The starting design was a 121-residue nanobody modelled against a GRAM domain-containing protein from flowering plants (Mesangiospermae). It sat across several of the target's strands and their adjoining loops, using all three CDRs and part of its framework. Every structure and binding effect described here was computed, and none was measured.

Target sequence: MAEGGYEKVFQNTFENAPEEKLLKYYGCYLSTSAGPVAGVLYLSTAKVAFCSDDPLSYKVPESEEVRMSYYKVVITLQQLKAVNASTSKTNSVEKYIQIISVDNHEFWFMGFVYYDSAVKNLQGVLQARQS

Starting nanobody: QVQLVESGGALVQPGGSLRLSCAASGFTVSSYAMRWYRQAPGKEREWVAGISWITGDTKYEDSVKGRFTISRDDARNTVYLQMNSLKPEDTAVYYCAKQSDYPYGGPYDYWGQGTQVTVSS

Modelled complex:
Amino acid sequence: MAEGGYEKVFQNTFENAPEEKLLKYYGCYLSTSAGPVAGVLYLSTAKVAFCSDDPLSYKVPESEEVRMSYYKVVITLQQLKAVNASTSKTNSVEKYIQIISVDNHEFWFMGFVYYDSAVKNLQGVLQARQS
Amino acid sequence: QVQLVESGGALVQPGGSLRLSCAASGFTVSSYAMRWYRQAPGKEREWVAGISWITGDTKYEDSVKGRFTISRDDARNTVYLQMNSLKPEDTAVYYCAKQSDYPYGGPYDYWGQGTQVTVSS
């Protein structure tokens, strides 16, 4: 896949700073209680961001309203607290990346084709930000 | 329909112990990240402990490590916070929280009413 294609998707999908550059992108799944959601995890000079491949229906919190929207997770590098590699206790071939934001929300990603690269680059950005 | 009801808060002497309970309804506690927060008067709510739904791993804020233990009982659909070696700075309203698994516009937390813990010197 061409980097220019995903660069344009990244620019159109998220609110980005003028000087922000996309560094890496990874096809993966976001784990939810209703099952994994396919999408792309982007790593930029300013954030870690996920967007689902397709819009999904969801119930608006504390409402009966149902909407269609892309699943998005946006964690600025300043909000990034931890990136942990993890393996399922019951299935050792299932590999996860847990991302924790400074407000202690957790996000579980799985199904990476390039898992080791994703772990390395995400942990590397966290380490570089720390003084 | 999601409800979280905390209980077990009390007045206790420094060095004492308490066990807080968070009874949940409308969802299964083992399918969501569950956390305890606390809020002292005039202060912002702060995270205390969490238990992950994928692995069941627990994490703690530095000042409570070794003193507090989060756990869950799937049969009772309840989350606990065992608090040992309590200090006056642990005085706060303690809240149980459920992380929503839909992060559009950021994740949502569902909160209980809270339970008061007072550690008087």

Residues are numbered sequentially along each chain, without an antibody numbering scheme. The interface centred on the target's stretch from Asp103 to Trp108. There the nanobody's Gln99 lay against His105 and hydrogen-bonded to the backbone of Glu106, while its Ala33 and Ser52 also met Glu106, and its Pro107 and Asp109 met His105. To one side, the nanobody's Tyr32, Trp53 and Asp101 gathered around target Ser33. Its CDR3 reached out to target Tyr58, Ser69 and Tyr71, and its framework residues Tyr37 and Trp47 touched target Asp103 and Asn104, respectively.

The first round combined W53V/Q99R, in CDR2 and CDR3, and computed binding went down sharply. The binder's Trp53 had covered target Ser31, Thr32 and Ser33, and its Gln99 had engaged His105 and Glu106. Valine offers much less surface than tryptophan, and arginine is longer than glutamine and charged. Either could have disturbed the fit, but the variant could not be placed reliably on the target, and the two effects could not be separated. The starting design was kept.

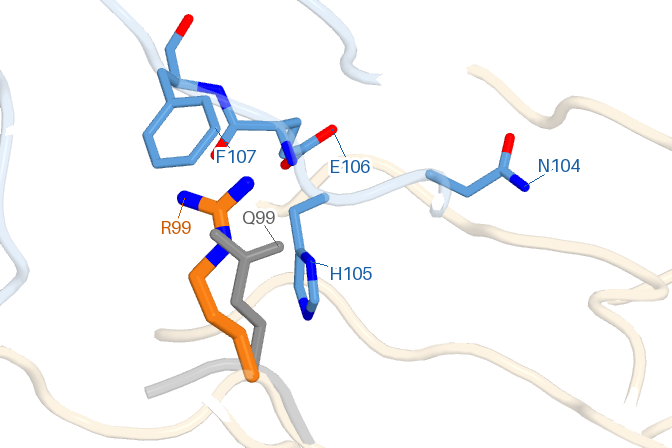
The Q99R site, with the variant laid onto the earlier pose, showing the old side chain in gray, the new one in orange and target Asn104, His105, Glu106 and Phe107 in blue. Throughout, dashed lines are the polar contacts of just the one model drawn; a bond that most other predictions lack is treated as absent in the text.

Round two tried R35T/Y102S, in CDR1 and CDR3, and predicted affinity was far lower than for the starting design. The binder's Arg35 had only grazed target Asn104 and His105, while its Tyr102 had rested on target Tyr58. With both shortened to small hydroxyl-bearing residues, no convincing complex emerged. Those modest original contacts did not readily explain so large a loss, and both mutations were dropped.

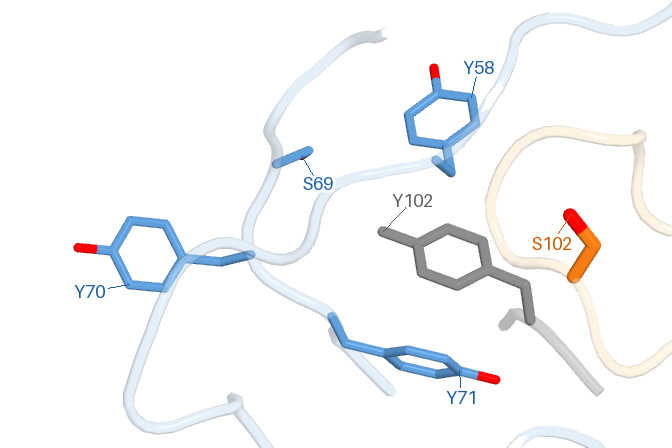
The Y102S mutation beside target Tyr58, Ser69, Tyr70 and Tyr71.

In round three, Y102V alone left predicted binding essentially unchanged. Valine gave up the ring's contact with target Tyr58 and found no lasting partner. Meanwhile, the binder's Arg35 settled against target His105, and its Pro103 made a main-chain hydrogen bond with target Lys72. The aromatic ring thus seemed dispensable, which cast suspicion on R35T in the previous round, although serine need not behave like valine. The starting design remained the best design so far.

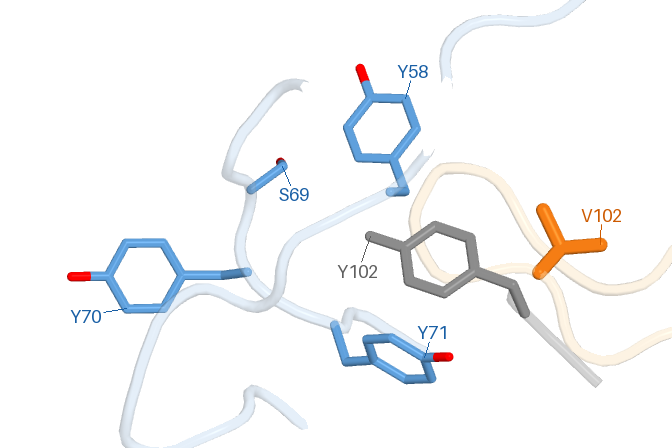
The Y102V mutation with target Tyr58, Ser69, Tyr70 and Tyr71.

Round four introduced W53K in CDR2, and computed binding went up. Where tryptophan had lain over target Ser31 to Ser33, lysine hydrogen-bonded to Ser31, leaned on Trp108 and bonded through its backbone to Glu106. A flexible chain with a polar tip plausibly suited a site that has an aromatic ring beside a hydroxyl, and the nearby glutamate may have favored a positive charge. The predicted gain came even though binder Thr55 lost its backbone bond to target Lys89 and binder Tyr102 left target Tyr58. W53K was carried forward.

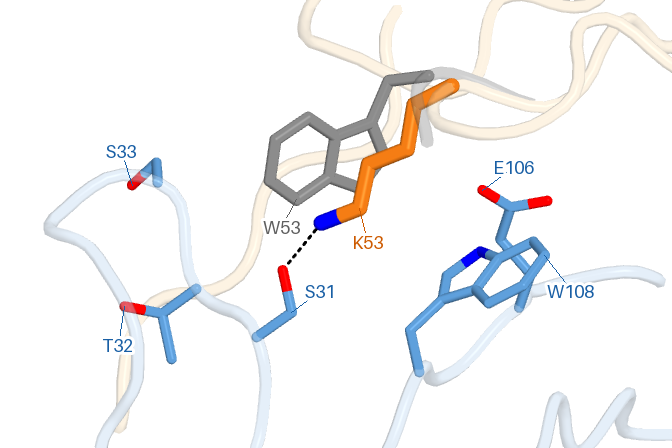
The W53K mutation among target Ser31, Thr32, Ser33, Glu106 and Trp108.

Round five repeated Y102V, now alongside Lys53, and predicted affinity stayed about level. In this background the binder's Tyr102 only brushed target Tyr71, and valine made no persistent contact, so there was apparently little to lose. Binder Arg35 picked up a hydrogen bond to the backbone of target Asp103 and a contact with Asn104, without a clear net benefit. The mutation was not retained.

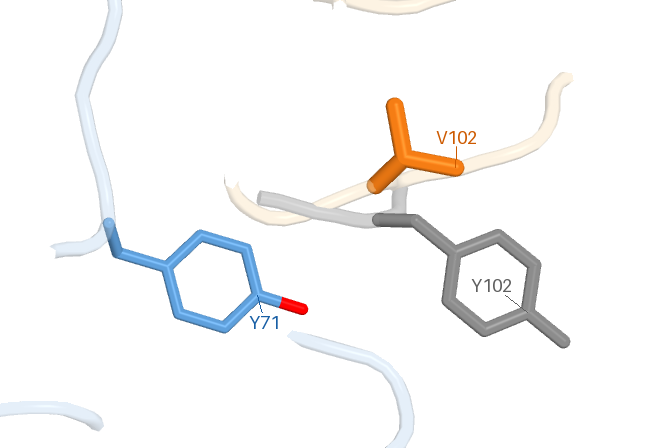
The Y102V mutation near target Tyr71.

With I54M in round six, predicted binding was again unchanged. Methionine at this CDR2 position lay against target Tyr96 and Trp108, just as isoleucine had. That aromatic patch appeared to accept either a branched or a linear hydrophobic side chain of about this size. Isoleucine stayed.

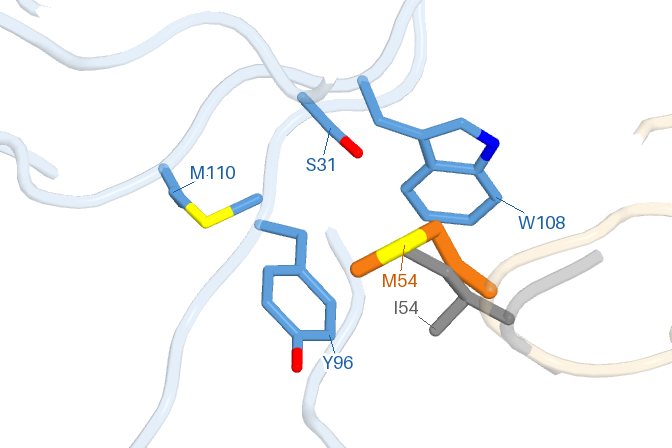
The I54M mutation with target Ser31, Tyr96, Trp108 and Met110.

Round seven made Q99Y in CDR3, and the variant heavily underperformed the best design so far in silico. Glutamine had fitted against target His105 while hydrogen-bonding to the Glu106 backbone, whereas the tyrosine variant had no dependable binding position. A bond to a strand's backbone demands a particular distance and angle, and a bulky, rigid ring probably could not supply them in the space available. It was discarded.

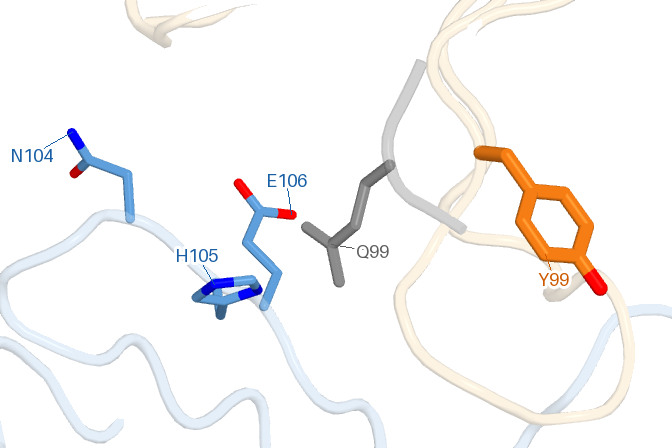
The Q99Y mutation beside target Asn104, His105 and Glu106.

Round eight paired A33Y/S52T, in CDR1 and CDR2, and brought a large predicted loss. The new Tyr33 kept alanine's contact with target Glu106 and extended to His105. Thr52 still touched Glu106 but lacked serine's hydrogen bonds to it and to target Gln98. Elsewhere, binder Arg35 lost the hydrogen bond it had been making to His105, and binder Tyr104 gained a contact with target Ser69. Added bulk seems to have disrupted a close-fitting polar network, though neither mutation could be blamed individually. Neither was kept.

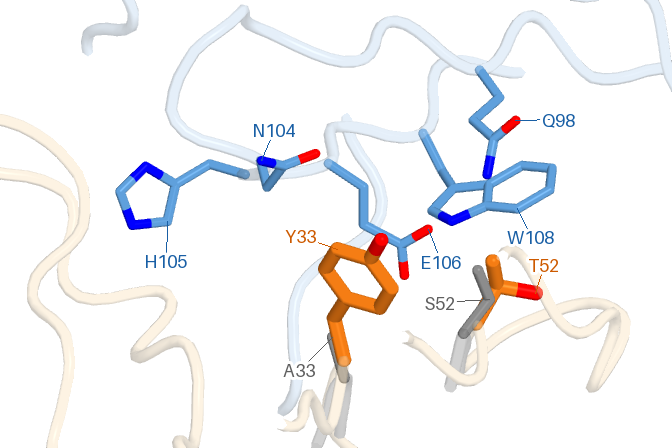
The A33Y/S52T mutations with target Gln98, Asn104, His105, Glu106 and Trp108.

Q99T followed in round nine, and predicted binding was greatly reduced. No trustworthy complex replaced the one in which glutamine had met target His105 and the Glu106 backbone. Threonine is polar, but it is shorter and branches close to the main chain. Since both a larger and a smaller residue had now fared poorly, the position likely depended on glutamine's particular reach and amide group. The binder kept Gln99.

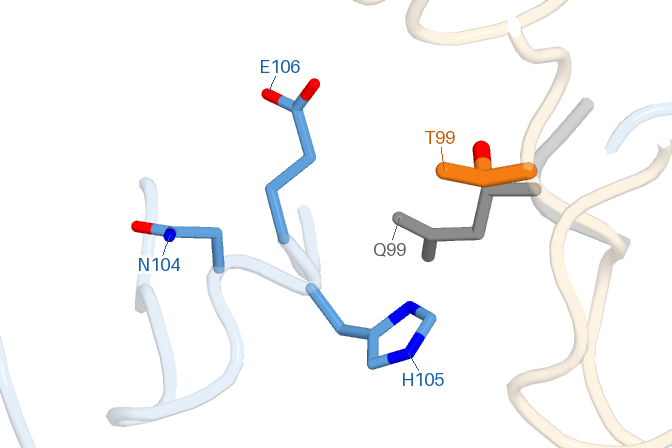
The Q99T mutation next to target Asn104, His105 and Glu106.

Round ten tested R35Q in CDR1, and computed binding went down steeply. In the best design so far, arginine hydrogen-bonded to target His105; with glutamine, the nanobody's placement became uncertain. Glutamine can also donate hydrogen bonds, so the missing ingredient was presumably arginine's length or its positive charge, facing a stretch that includes the acidic Asp103 and Glu106. Arginine was retained.

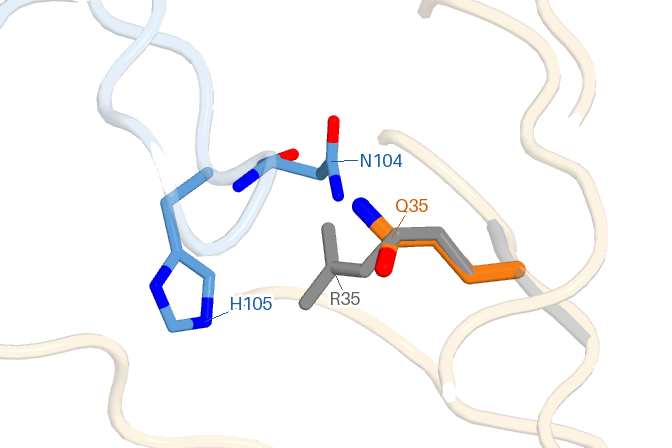
The R35Q mutation, laid onto the earlier pose, with target Asn104 and His105.

For K53I/D101N in round eleven, predicted affinity was much lower. The binder's Lys53 had linked target Ser31, Glu106 and Trp108, while Asp101 in CDR3 had touched target Thr32 and hydrogen-bonded to the side chain and backbone of Ser33. Isoleucine has no polar tip, and asparagine replaces a charged acceptor with a neutral amide, so both could have loosened the hold on this loop. The variant gave no reliable structure, and the share of each mutation remained unknown. The pair was set aside.

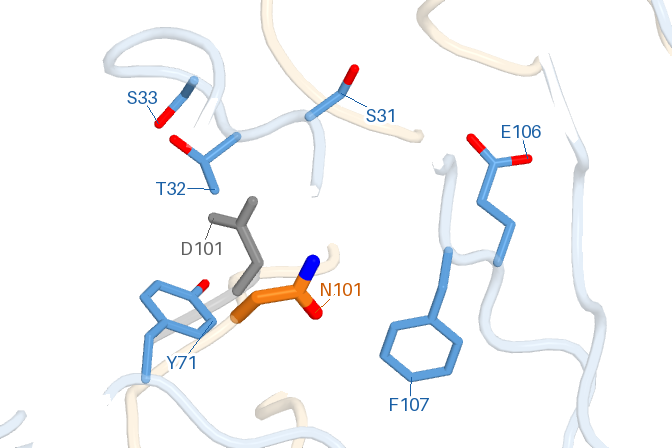
The D101N site with target Ser31, Thr32, Ser33, Tyr71, Glu106 and Phe107.

Round twelve combined A33V/Q99E, which underperformed by a wide margin in silico. The binder's Ala33 and Gln99 had both contacted target Glu106, and the variant found no well-defined seat. Glutamate has nearly glutamine's shape but cannot ordinarily donate a hydrogen bond, and it might be repelled by Glu106. Valine could equally have crowded the space that alanine filled, so the cause stayed ambiguous. Neither mutation went forward.

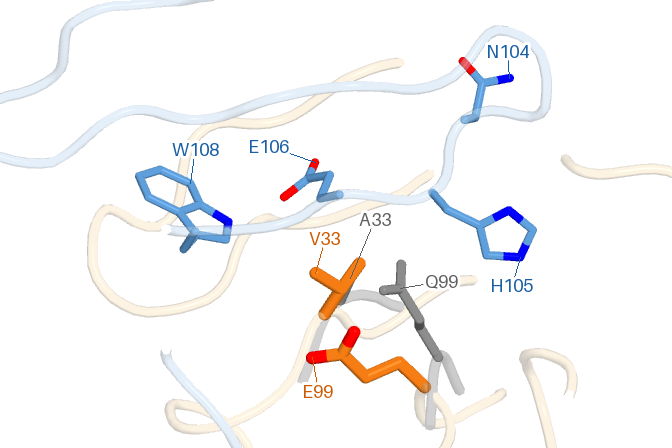
The A33V/Q99E mutations beside target Asn104, His105, Glu106 and Trp108.

In round thirteen, R35G produced a large predicted loss. Glycine removed the side chain that had bonded to target His105, and the complex could no longer be modelled with confidence. It may also have made the binder's backbone more flexible, but the similar result with glutamine suggested that losing arginine itself was what mattered. The best design so far stood.

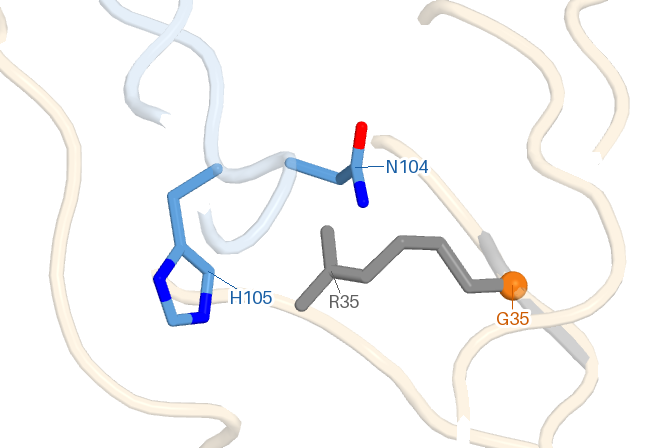
The R35G mutation, superimposed on the earlier pose, near target Asn104 and His105.

Round fourteen made Y104F in CDR3, and computed binding held roughly steady. Tyrosine had lain against target Tyr58 and Pro61, and phenylalanine lay against Tyr58 and Ser69. The binder's Arg35 gained a contact with target Asn104 and its Thr55 recovered the backbone bond to Lys89, while its Lys53 lost the bond to Ser31. The ring seemed sufficient without its hydroxyl, but with no advantage the mutation was not adopted.

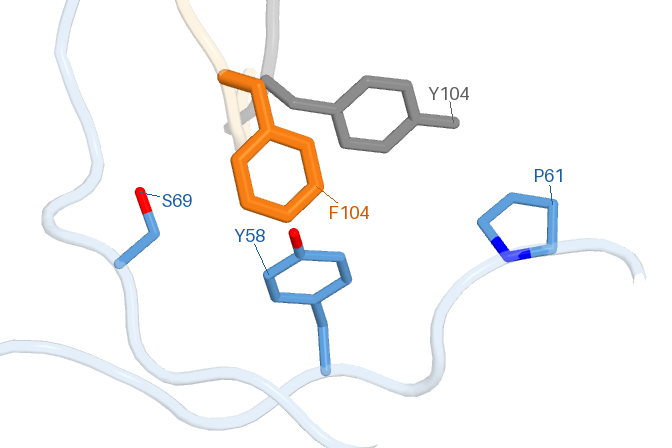
The Y104F mutation with target Tyr58, Pro61 and Ser69.

Round fifteen joined Y102V/P107V, both in CDR3, and predicted binding was improved. The binder's Val102 only skimmed target Tyr71, as tyrosine had, and its Val107 sat on target His105 and Phe107, as proline had. The visible change was at binder Arg35, which traded its hydrogen bond to His105 for bonds to the backbone of target Asp103 and Asn104, and now rested against Asn104. Because Y102V alone had been neutral in this background, the gain pointed to P107V, by itself or in combination. Replacing proline may have let CDR3 settle differently, but the contacts did not establish that, and part of the Arg35 shift had appeared in round five without benefit. Both mutations were kept.

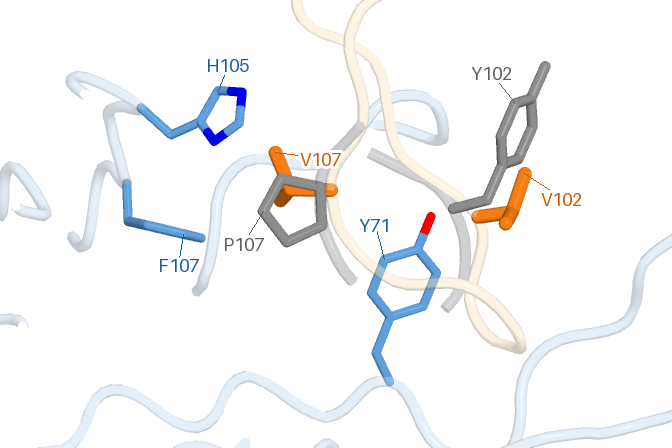
The Y102V/P107V mutations with target Tyr71, His105 and Phe107.

The best design overall therefore carried W53K/Y102V/P107V. Its predicted affinity was far higher than that of the starting nanobody, and its interface was modelled with confidence.

Final nanobody: QVQLVESGGALVQPGGSLRLSCAASGFTVSSYAMRWYRQAPGKEREWVAGISKITGDTKYEDSVKGRFTISRDDARNTVYLQMNSLKPEDTAVYYCAKQSDVPYGGVYDYWGQGTQVTVSS

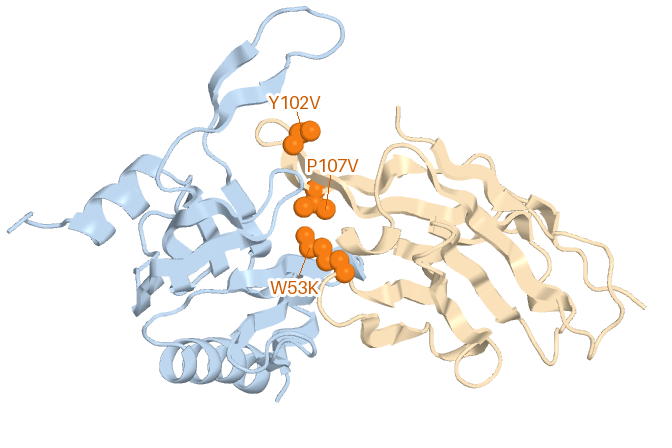
The whole final complex, with the target in pale blue, the binder in pale orange and the side chains that differ from the start as orange spheres.

Taken together, the predictions favored a binder with closely matched polar contacts along the target's Asp103 to Trp108 stretch. The clearest preferences were for the binder's long, positively charged Arg35, reaching the Asp103 and Asn104 backbone, and its Gln99 amide, reaching the Glu106 backbone. Lysine was preferred to tryptophan at binder position 53, between target Ser31 and Trp108. Valine was favored at binder position 107, against target His105 and Phe107, at least in the company of Val102. On the weaker evidence of paired mutations, the binder was also best served by a small Ala33, a hydrogen-bonding Ser52, and an acidic Asp101 facing target Ser33.

There was more latitude at binder position 54, which took isoleucine or methionine, at 104, which took tyrosine or phenylalanine, and at 102, which needed no ring. The predictions argued against replacing Arg35 or Gln99, adding bulk at 33 and 52 together, or removing the charges at 53 and 101 together.